# Designing a helical minibinder for a Hymenobacter response regulator

The target is a response regulator from Hymenobacter, or possibly one domain of it. Its binding site is mostly helical, spanning an N-terminal segment and residues 32 to 44, with a loop around position 124 alongside.

Target sequence: MPTSFAPLMNSIGTSTAAALPQLACVVVDDNEMNRLMLEHYVSITDGLVLAGSFADGVTCLNYFRNGGTADILLLDISMPELTGLDLVRILPEPTPAVVLVTSHRDYAVDAFELRVSDYLVKPLDYARFIRTVDRIRSERTAHAPKSWARPCSEPMAMPCF

The binder has 89 residues and meets this site with two helices.

Starting binder: SRRRRRRDRDERRRRRRREERLERFLRQNQEFIEDLQRRARKILERSRRSGGGRRSRRDRRRLREYNEIARRFQRSTRRLRRQLARLRQ

Predicted starting complex, target first:
């Protein structure tokens, strides 16, 4: 959580004041607790809808291959069998905005090369989650979509929970 | 002045909307904390019936994870409640 009132209030306020386009979110994380936390963040954020929640990359891939869609993919890297980075490489078009959520900082170069929308280090607080969502919305409303969006825009040492 | 009174009314409306949104957010977080605590109690009950061993060690790790996340949300909720109280003053 943020250390001040204003950033959280601004995020909540913008979600309810405008007719925000609904963004479909898919969560993929093999850790049950992390999945539940991300599901909760999606559920409390106006303008987001949880379209799917998966414990592994193979099940997630099958969702997309069977016609499933998402606007935002919240994706853990370190999963057995099919890693989050492997999954990003093989997602069918059109691809969602990918947000990597991981316990490790070591994959930031890989994430940049894959042009993911953001790279978030666990434990993830709500204020950081909302800033990512707001940035993705901003990029979608820009006329010239930008792959240059900064995937690691925040210091990794400060969870604001 | 008419313009001053309109500005004052708009400010009061914005404050009430902020308060309502924060109250909803706090309520939803409290419900999530309670859900985490229910899940932790189920793990504890299962672990006590199973005795020792590797399954019990896994359940103890899961229990610690649920409790830590619940404590994090409890601390955050308390901080935000204090901020809401200040906003109402």
């Amino acid at each position: 959580m943020p250390t001040s009132f204003a950033p959280l209030m601004n995020s909540i306020g913008t979600s309810t004041a405008a007719a925000l386009p609904q963004l479909a979110c898919v969560v993929v994380d093999d850790n049950e607790m992390n999945r539940l936390m991300l599901e909760h963040y999606v559920s409390i954020t106006d303008g987001l809808v949880l379209a799917g929640s998966f414990a592994d990359g193979v099940t997630c891939l099958n969702y997309f291959r069977n016609g499933g869609t998402a606007d935002i993919l919240l994706l853990d890297i370190s999963m057995p069998e099919l890693t989050g980075l492997d999954l990003v490489r093989i997602l069918p078009e059109p691809t969602p905005a990918v947000v990597l959520v991981t316990s490790h900082r070591d994959y930031a170069v890989d994430a940049f090369e894959l042009r993911v929308s953001d790279y978030l280090v666990k434990p993830l607080d709500y204020a950081r989650f909302i800033r990512t969502v707001d940035r993705i919305r901003s990029e979608r409303t820009a006329h010239a979509p930008k792959s240059w969006a900064r995937p690691c825009s925040e210091p990794m040492a400060m969870p604001c929970f | 002045s008419r313009r001053r009174r309109r500005r004052d009314r708009d400010e009061r409306r914005r404050r009430r909307r902020r308060e309502e949104r924060l109250e909803r957010f706090l309520r939803q977080n409290q419900e999530f904390i309670e859900d985490l605590q229910r899940r932790a109690r189920k793990i504890l009950e299962r672990s006590r019936r199973s005795g020792g061993g590797r399954r019990s060690r896994r359940d103890r790790r899961r229990l610690r994870e649920y409790n830590e996340i619940a404590r994090r949300f409890q601390r955050s909720t308390r901080r935000l409640r204090r901020q809401l109280a200040r906003l109402r003053q």

All structures and binding changes here are a computational model's predictions, not observations. Each variant is built on and compared with the baseline, the best design so far. Replacements always refer to the binder.

## The middle of the interface and its flanks

What does R72E do in helix 2? Predicted affinity decreases. The arginine only grazes target M37, Y41, P123 and L124, and the glutamate variant cannot be placed reliably. A negative charge may suit this largely nonpolar patch poorly.

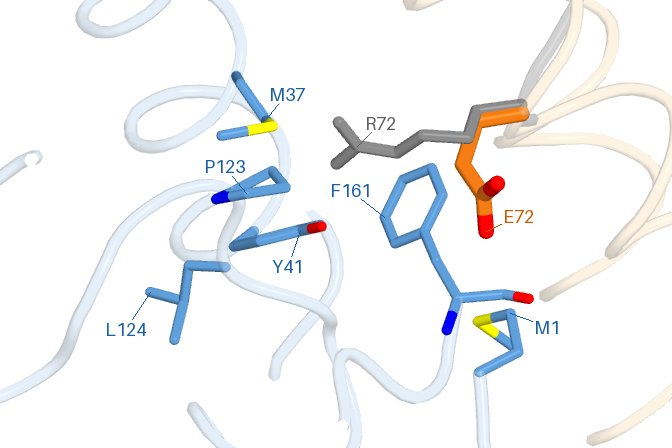
R72E overlaid on the baseline pose near target M37, Y41, P123 and L124, with the old side chain gray, the new one orange and target residues blue. Only one of the repeated predictions is pictured each time, with dashes for its possible hydrogen bonds; only those that persist from model to model count as bonds in the text.

How does Q28W fare in helix 1? It is predicted to be severely damaging. The glutamine rests against target I44, while tryptophan leaves the binding mode uncertain, perhaps because its ring system is too bulky here.

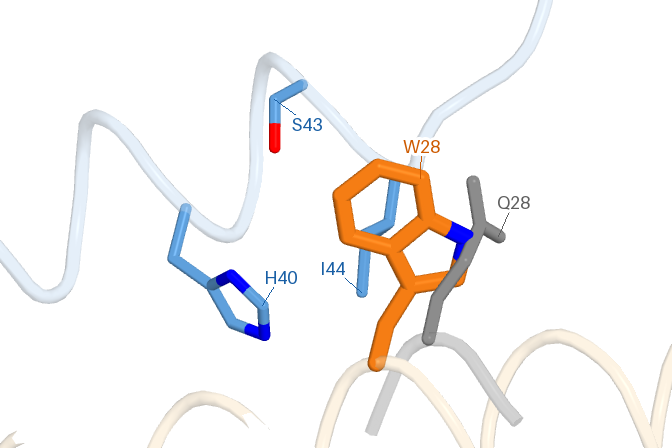
Q28W beside target H40, S43 and I44.

What about F32L+R39M+S76V, spread over both helices? Predicted affinity decreases sharply. In the baseline, binder F32 lies against target L36 and H40, R39 forms a salt bridge with target E32, and S76 skims target F161. No dependable complex emerges, and the loss of an aromatic ring cannot be separated from the other changes.

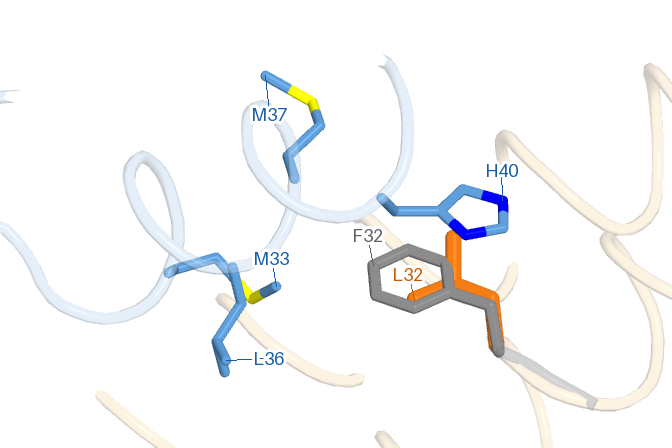
F32L overlaid on the baseline pose near target M33, L36, M37 and H40.

Does R17A, early in helix 1, make a difference? It is predicted to be advantageous and becomes the baseline. Neither side chain touches the target consistently, although binder E65 gains a hydrogen bond to target N31. The benefit may be indirect: alanine favors helices and removes one charge from a crowded run of arginines.

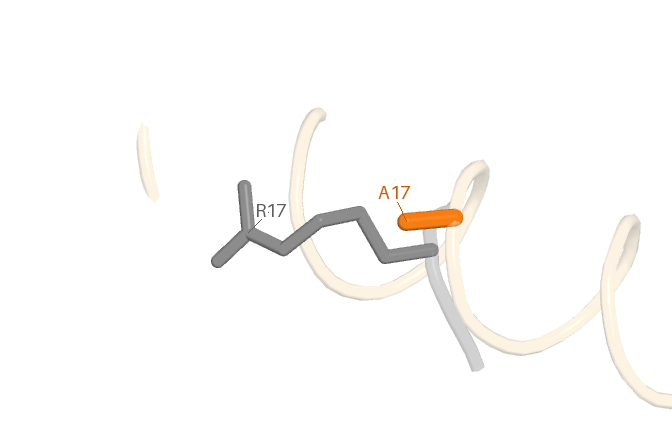
R17A, with no target residue close enough to draw.

Where does F32M+R39V+R62K lead? To a large decrease in predicted affinity. Binder R39 and R62 have both paired with target E32, and F32 has covered target L36 and H40. The variant has no trustworthy placement. Lysine keeps the charge, but valine cannot form a salt bridge and methionine lacks a flat ring, so several causes are plausible.

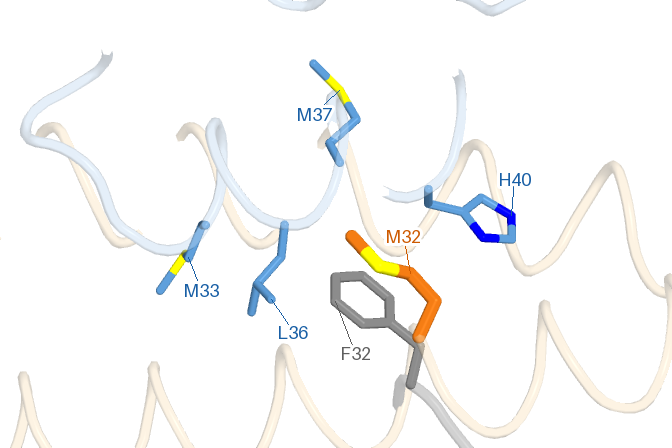
F32M among target M33, L36, M37 and H40.

And F25A+R39E, both in helix 1? The pair is predicted to be highly damaging, and its position on the target is unresolved. Alanine gives up the ring that reaches target L8, I12, I44 and Y126, while glutamate puts a like charge where arginine has paired with target E32. Either could be responsible.

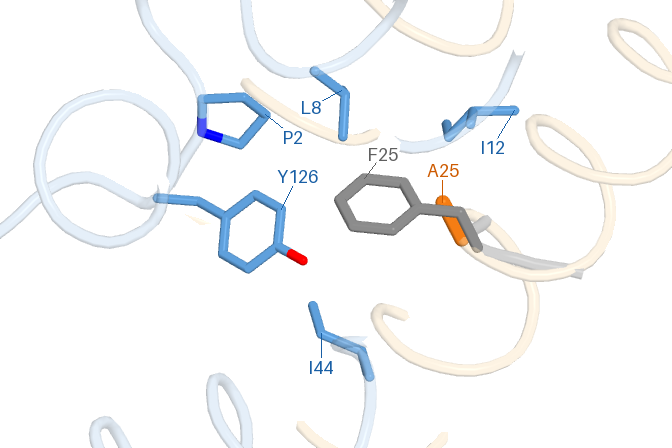
F25A overlaid on the baseline pose near target L8, I12, I44 and Y126.

## Along helix 2

What follows from E65D+Q83E? Predicted affinity increases, and both replacements join the baseline. Binder position 65 trades its hydrogen bond with target N31 for contact with M33, while position 83 stays against target F5. Added negative charge might help balance this arginine-rich binder, but the contacts do not explain the gain.

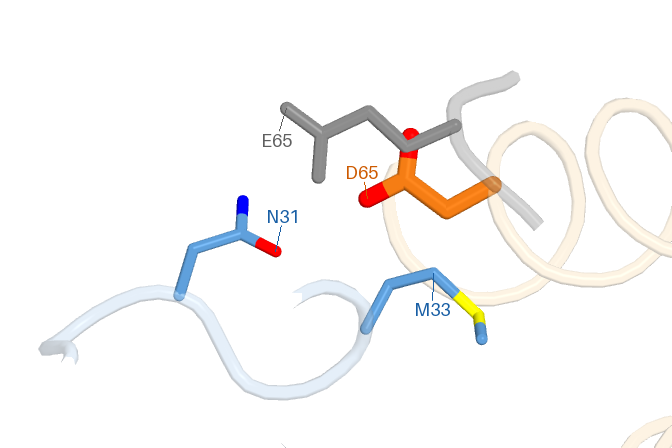
E65D next to target N31 and M33.

How does R21Q+R72Q, one replacement per helix, compare? It is predicted to be damaging. Binder R21 has lain against target I12 and G13 and hydrogen-bonded to their backbone, whereas Q21 makes no lasting contact. Q72 gains hydrogen bonds to target Y41 and the L124 backbone, but the binder shifts. Its F32 moves from target M33 to M37, its L36 also leaves M33, and its F25 leaves I12. New hydrogen bonds need not mean a better interface overall.

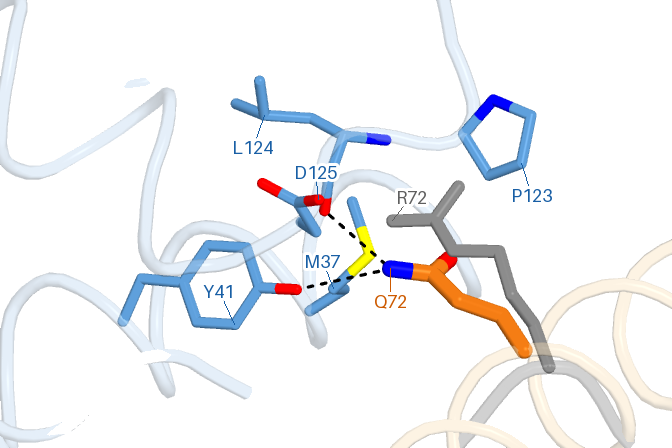
R72Q near target M37, Y41, P123, L124 and D125, with the old binder overlaid on the new pose.

## Helix 1 and the target's N-terminal segment

What happens with R21W? Predicted affinity decreases steeply, and the model settles on no clear complex. A rigid tryptophan probably cannot reproduce the way arginine reaches along target I12 and G13 to bond with their backbone.

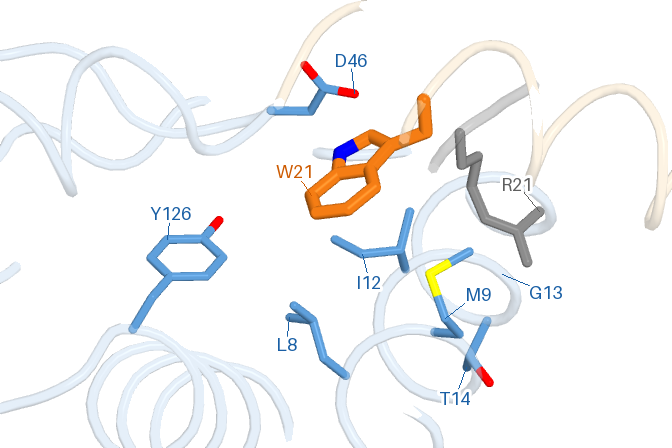
R21W near target M9, I12, G13 and T14.

And with R24Y, a turn further along? This is predicted to be very damaging. Binder R24 forms a salt bridge with target D46, which neutral tyrosine cannot supply. The variant's placement is uncertain, but losing that charge pair is a likely cause.

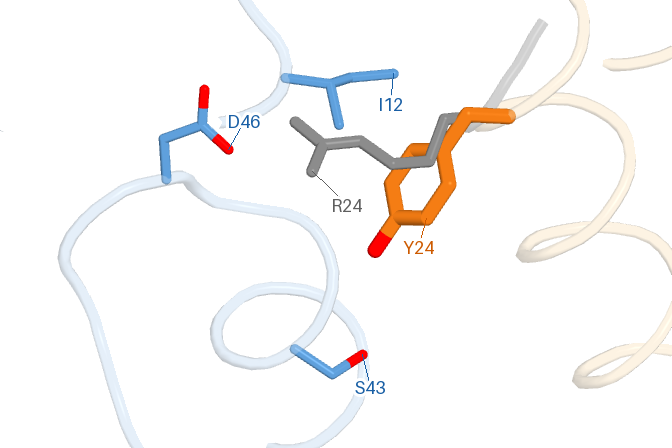
R24Y near target I12, S43 and D46.

What is the effect of L22S? Predicted affinity decreases. The leucine only brushes target M9 and I12, and serine retains a faint contact with M9. Binder F25 also loses target I12, and F32 loses M33. Leucine may help hold helix 1 in position, a job for which small, polar serine is less suited.

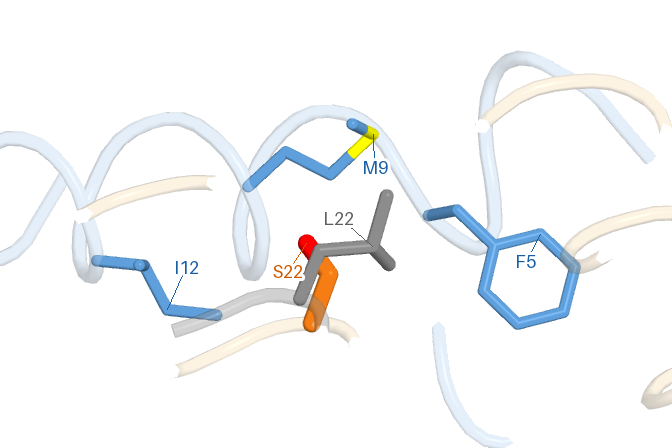
L22S facing target F5, M9 and I12.

## Across both helices

How does Q28L+D65L turn out? It is predicted to be strongly damaging, with no reliable binding arrangement. Binder Q28 and D65 have rested on target I44 and M33. Leucine might seem a natural match for these nonpolar partners, yet at least one of the replacements is evidently a poor fit.

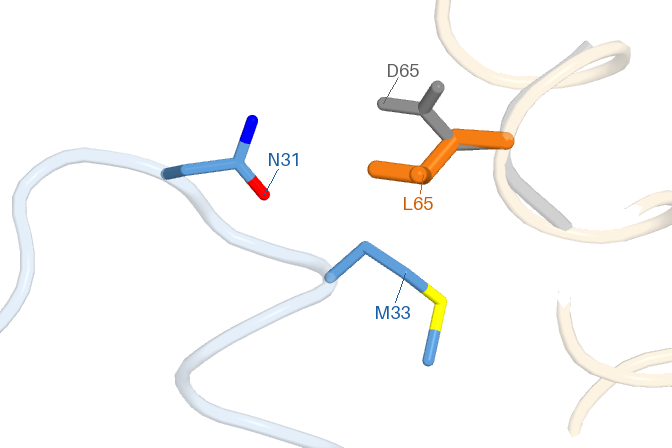
D65L overlaid on the baseline pose near target N31 and M33.

What of Q28H+D65K+R72W? Predicted affinity decreases greatly, and the new contacts cannot be read with confidence. The variant puts a ring where glutamine meets target I44, reverses the charge beside target M33, and adds bulk near target P123 and L124. No single replacement can be blamed.

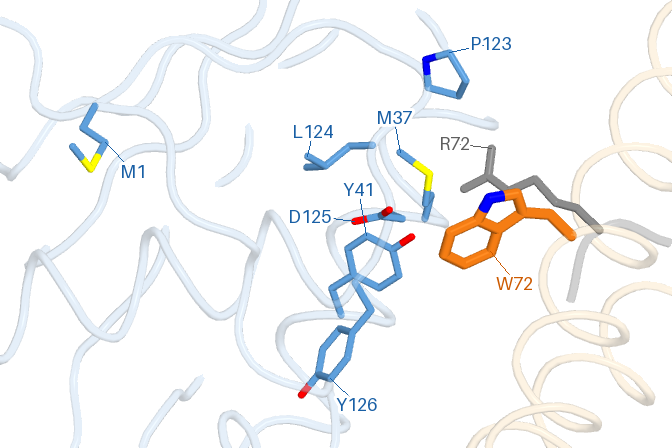
R72W near target M37, Y41, P123, L124 and D125.

What comes of L22W+F32P+R72Q? The combination is predicted to be severely damaging and yields no convincing complex. Binder L22 and R72 have touched the target only lightly, whereas F32 has lain against target M33, L36 and H40. Proline is the natural suspect, since it removes that ring and disrupts helical hydrogen bonding, but it is not tested alone.

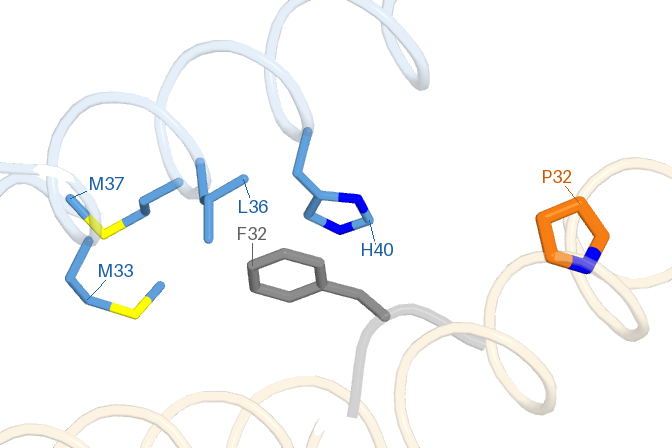
F32P overlaid on the baseline pose near target M33, L36, M37 and H40.

How about R21K+E83Q? Predicted affinity decreases by a wide margin. Binder K21 still touches target I12 but lacks arginine's hydrogen bonds to the backbone. Q83 leaves target F5 and merely grazes A6. Binder N29, F73 and S76 pick up F5, while F32 loses target M33. Alongside the other replacements at 21, this suggests that arginine's forked hydrogen-bonding tip matters beyond its charge, though undoing Q83E may also contribute.

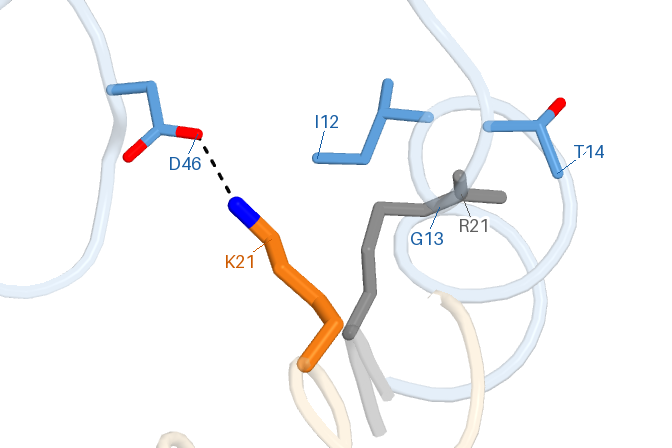
R21K near target I12, G13, T14 and D46.

What does R18A+I69L bring? It is predicted to be advantageous and becomes the baseline. Binder position 18 remains in slight contact with target M9, and position 69 stays on target M33. Binder Y66 gains packing against target E32, while F32 and L36 lose M33. The contacts offer no clear explanation, though alanine and leucine both generally favor helices more than the residues they replace.

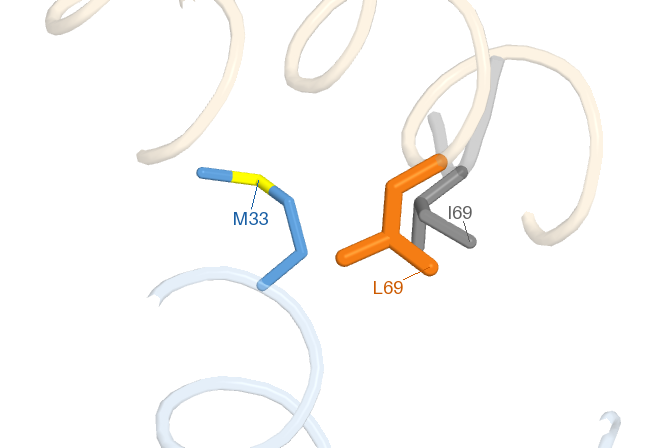
I69L beside target M33.

How does F25V+N29H+R72W perform? Predicted affinity increases, and all three replacements are kept. Binder V25 retains only target Y126 among the phenylalanine's partners. H29 preserves the hydrogen bond to target H40 and also meets Y126, perhaps compensating for the smaller valine. W72 exchanges arginine's hydrogen bond to the target L124 backbone, present in this baseline, for broad contact with P123, L124 and D125.

Elsewhere, binder A18 and L87 settle against target M9, L22 leaves it, and R21 loses target G13. The credit belongs to the combination. R72W also appears in an earlier, much poorer variant, so that result does not rule out tryptophan here.

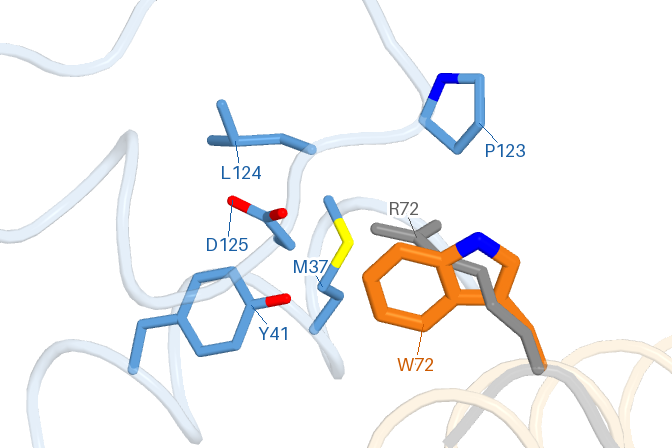
R72W alongside target Y41, P123, L124 and D125.

## What the target asks of a binder

The best design carries R17A+R18A+F25V+N29H+E65D+I69L+R72W+Q83E. Its predicted affinity is far higher than that of the start, and its interface is modelled with confidence.

Final binder: SRRRRRRDRDERRRRRAAEERLERVLRQHQEFIEDLQRRARKILERSRRSGGGRRSRRDRRRLRDYNELARWFQRSTRRLRRELARLRQ

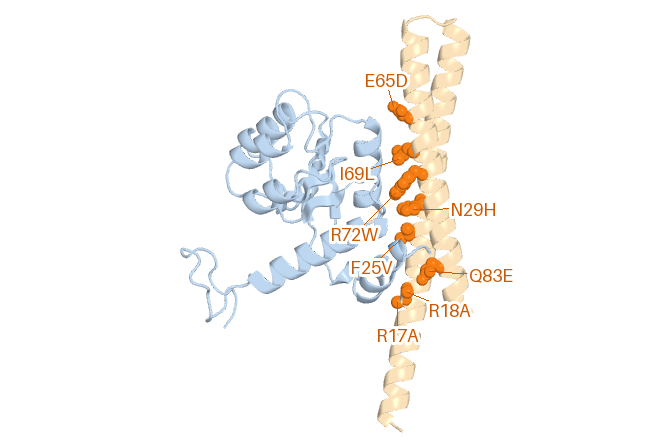
The final complex, with the target pale blue, the binder pale orange and side chains that differ from the start shown as orange spheres.

At the center, the predictions favor aromatic and nonpolar side chains. Binder F32 covers target L36 and H40, L69 meets M33, and F73, never varied, covers M37, H40 and Y41. Binder W72 against the target loop is favored together with V25 and H29 around target Y126. Binder A18, L22, L80 and L87 give nonpolar cover to target F5 and M9.

Around this center, the predictions favor particular polar residues: binder R21 by target I12, R24 pairing with D46, Q28 on I44, and R62 and Y66 engaging E32. The acidic binder residues D65 and E83 are favored as a pair, and alanine is preferred to arginine at 17.

The clearest replacements to avoid, each predicted to be damaging alone, are R21W, L22S, R24Y, Q28W and R72E. Every variant altering binder F32 or R39 also fares much worse, though always with other changes present, so keeping both is the cautious choice.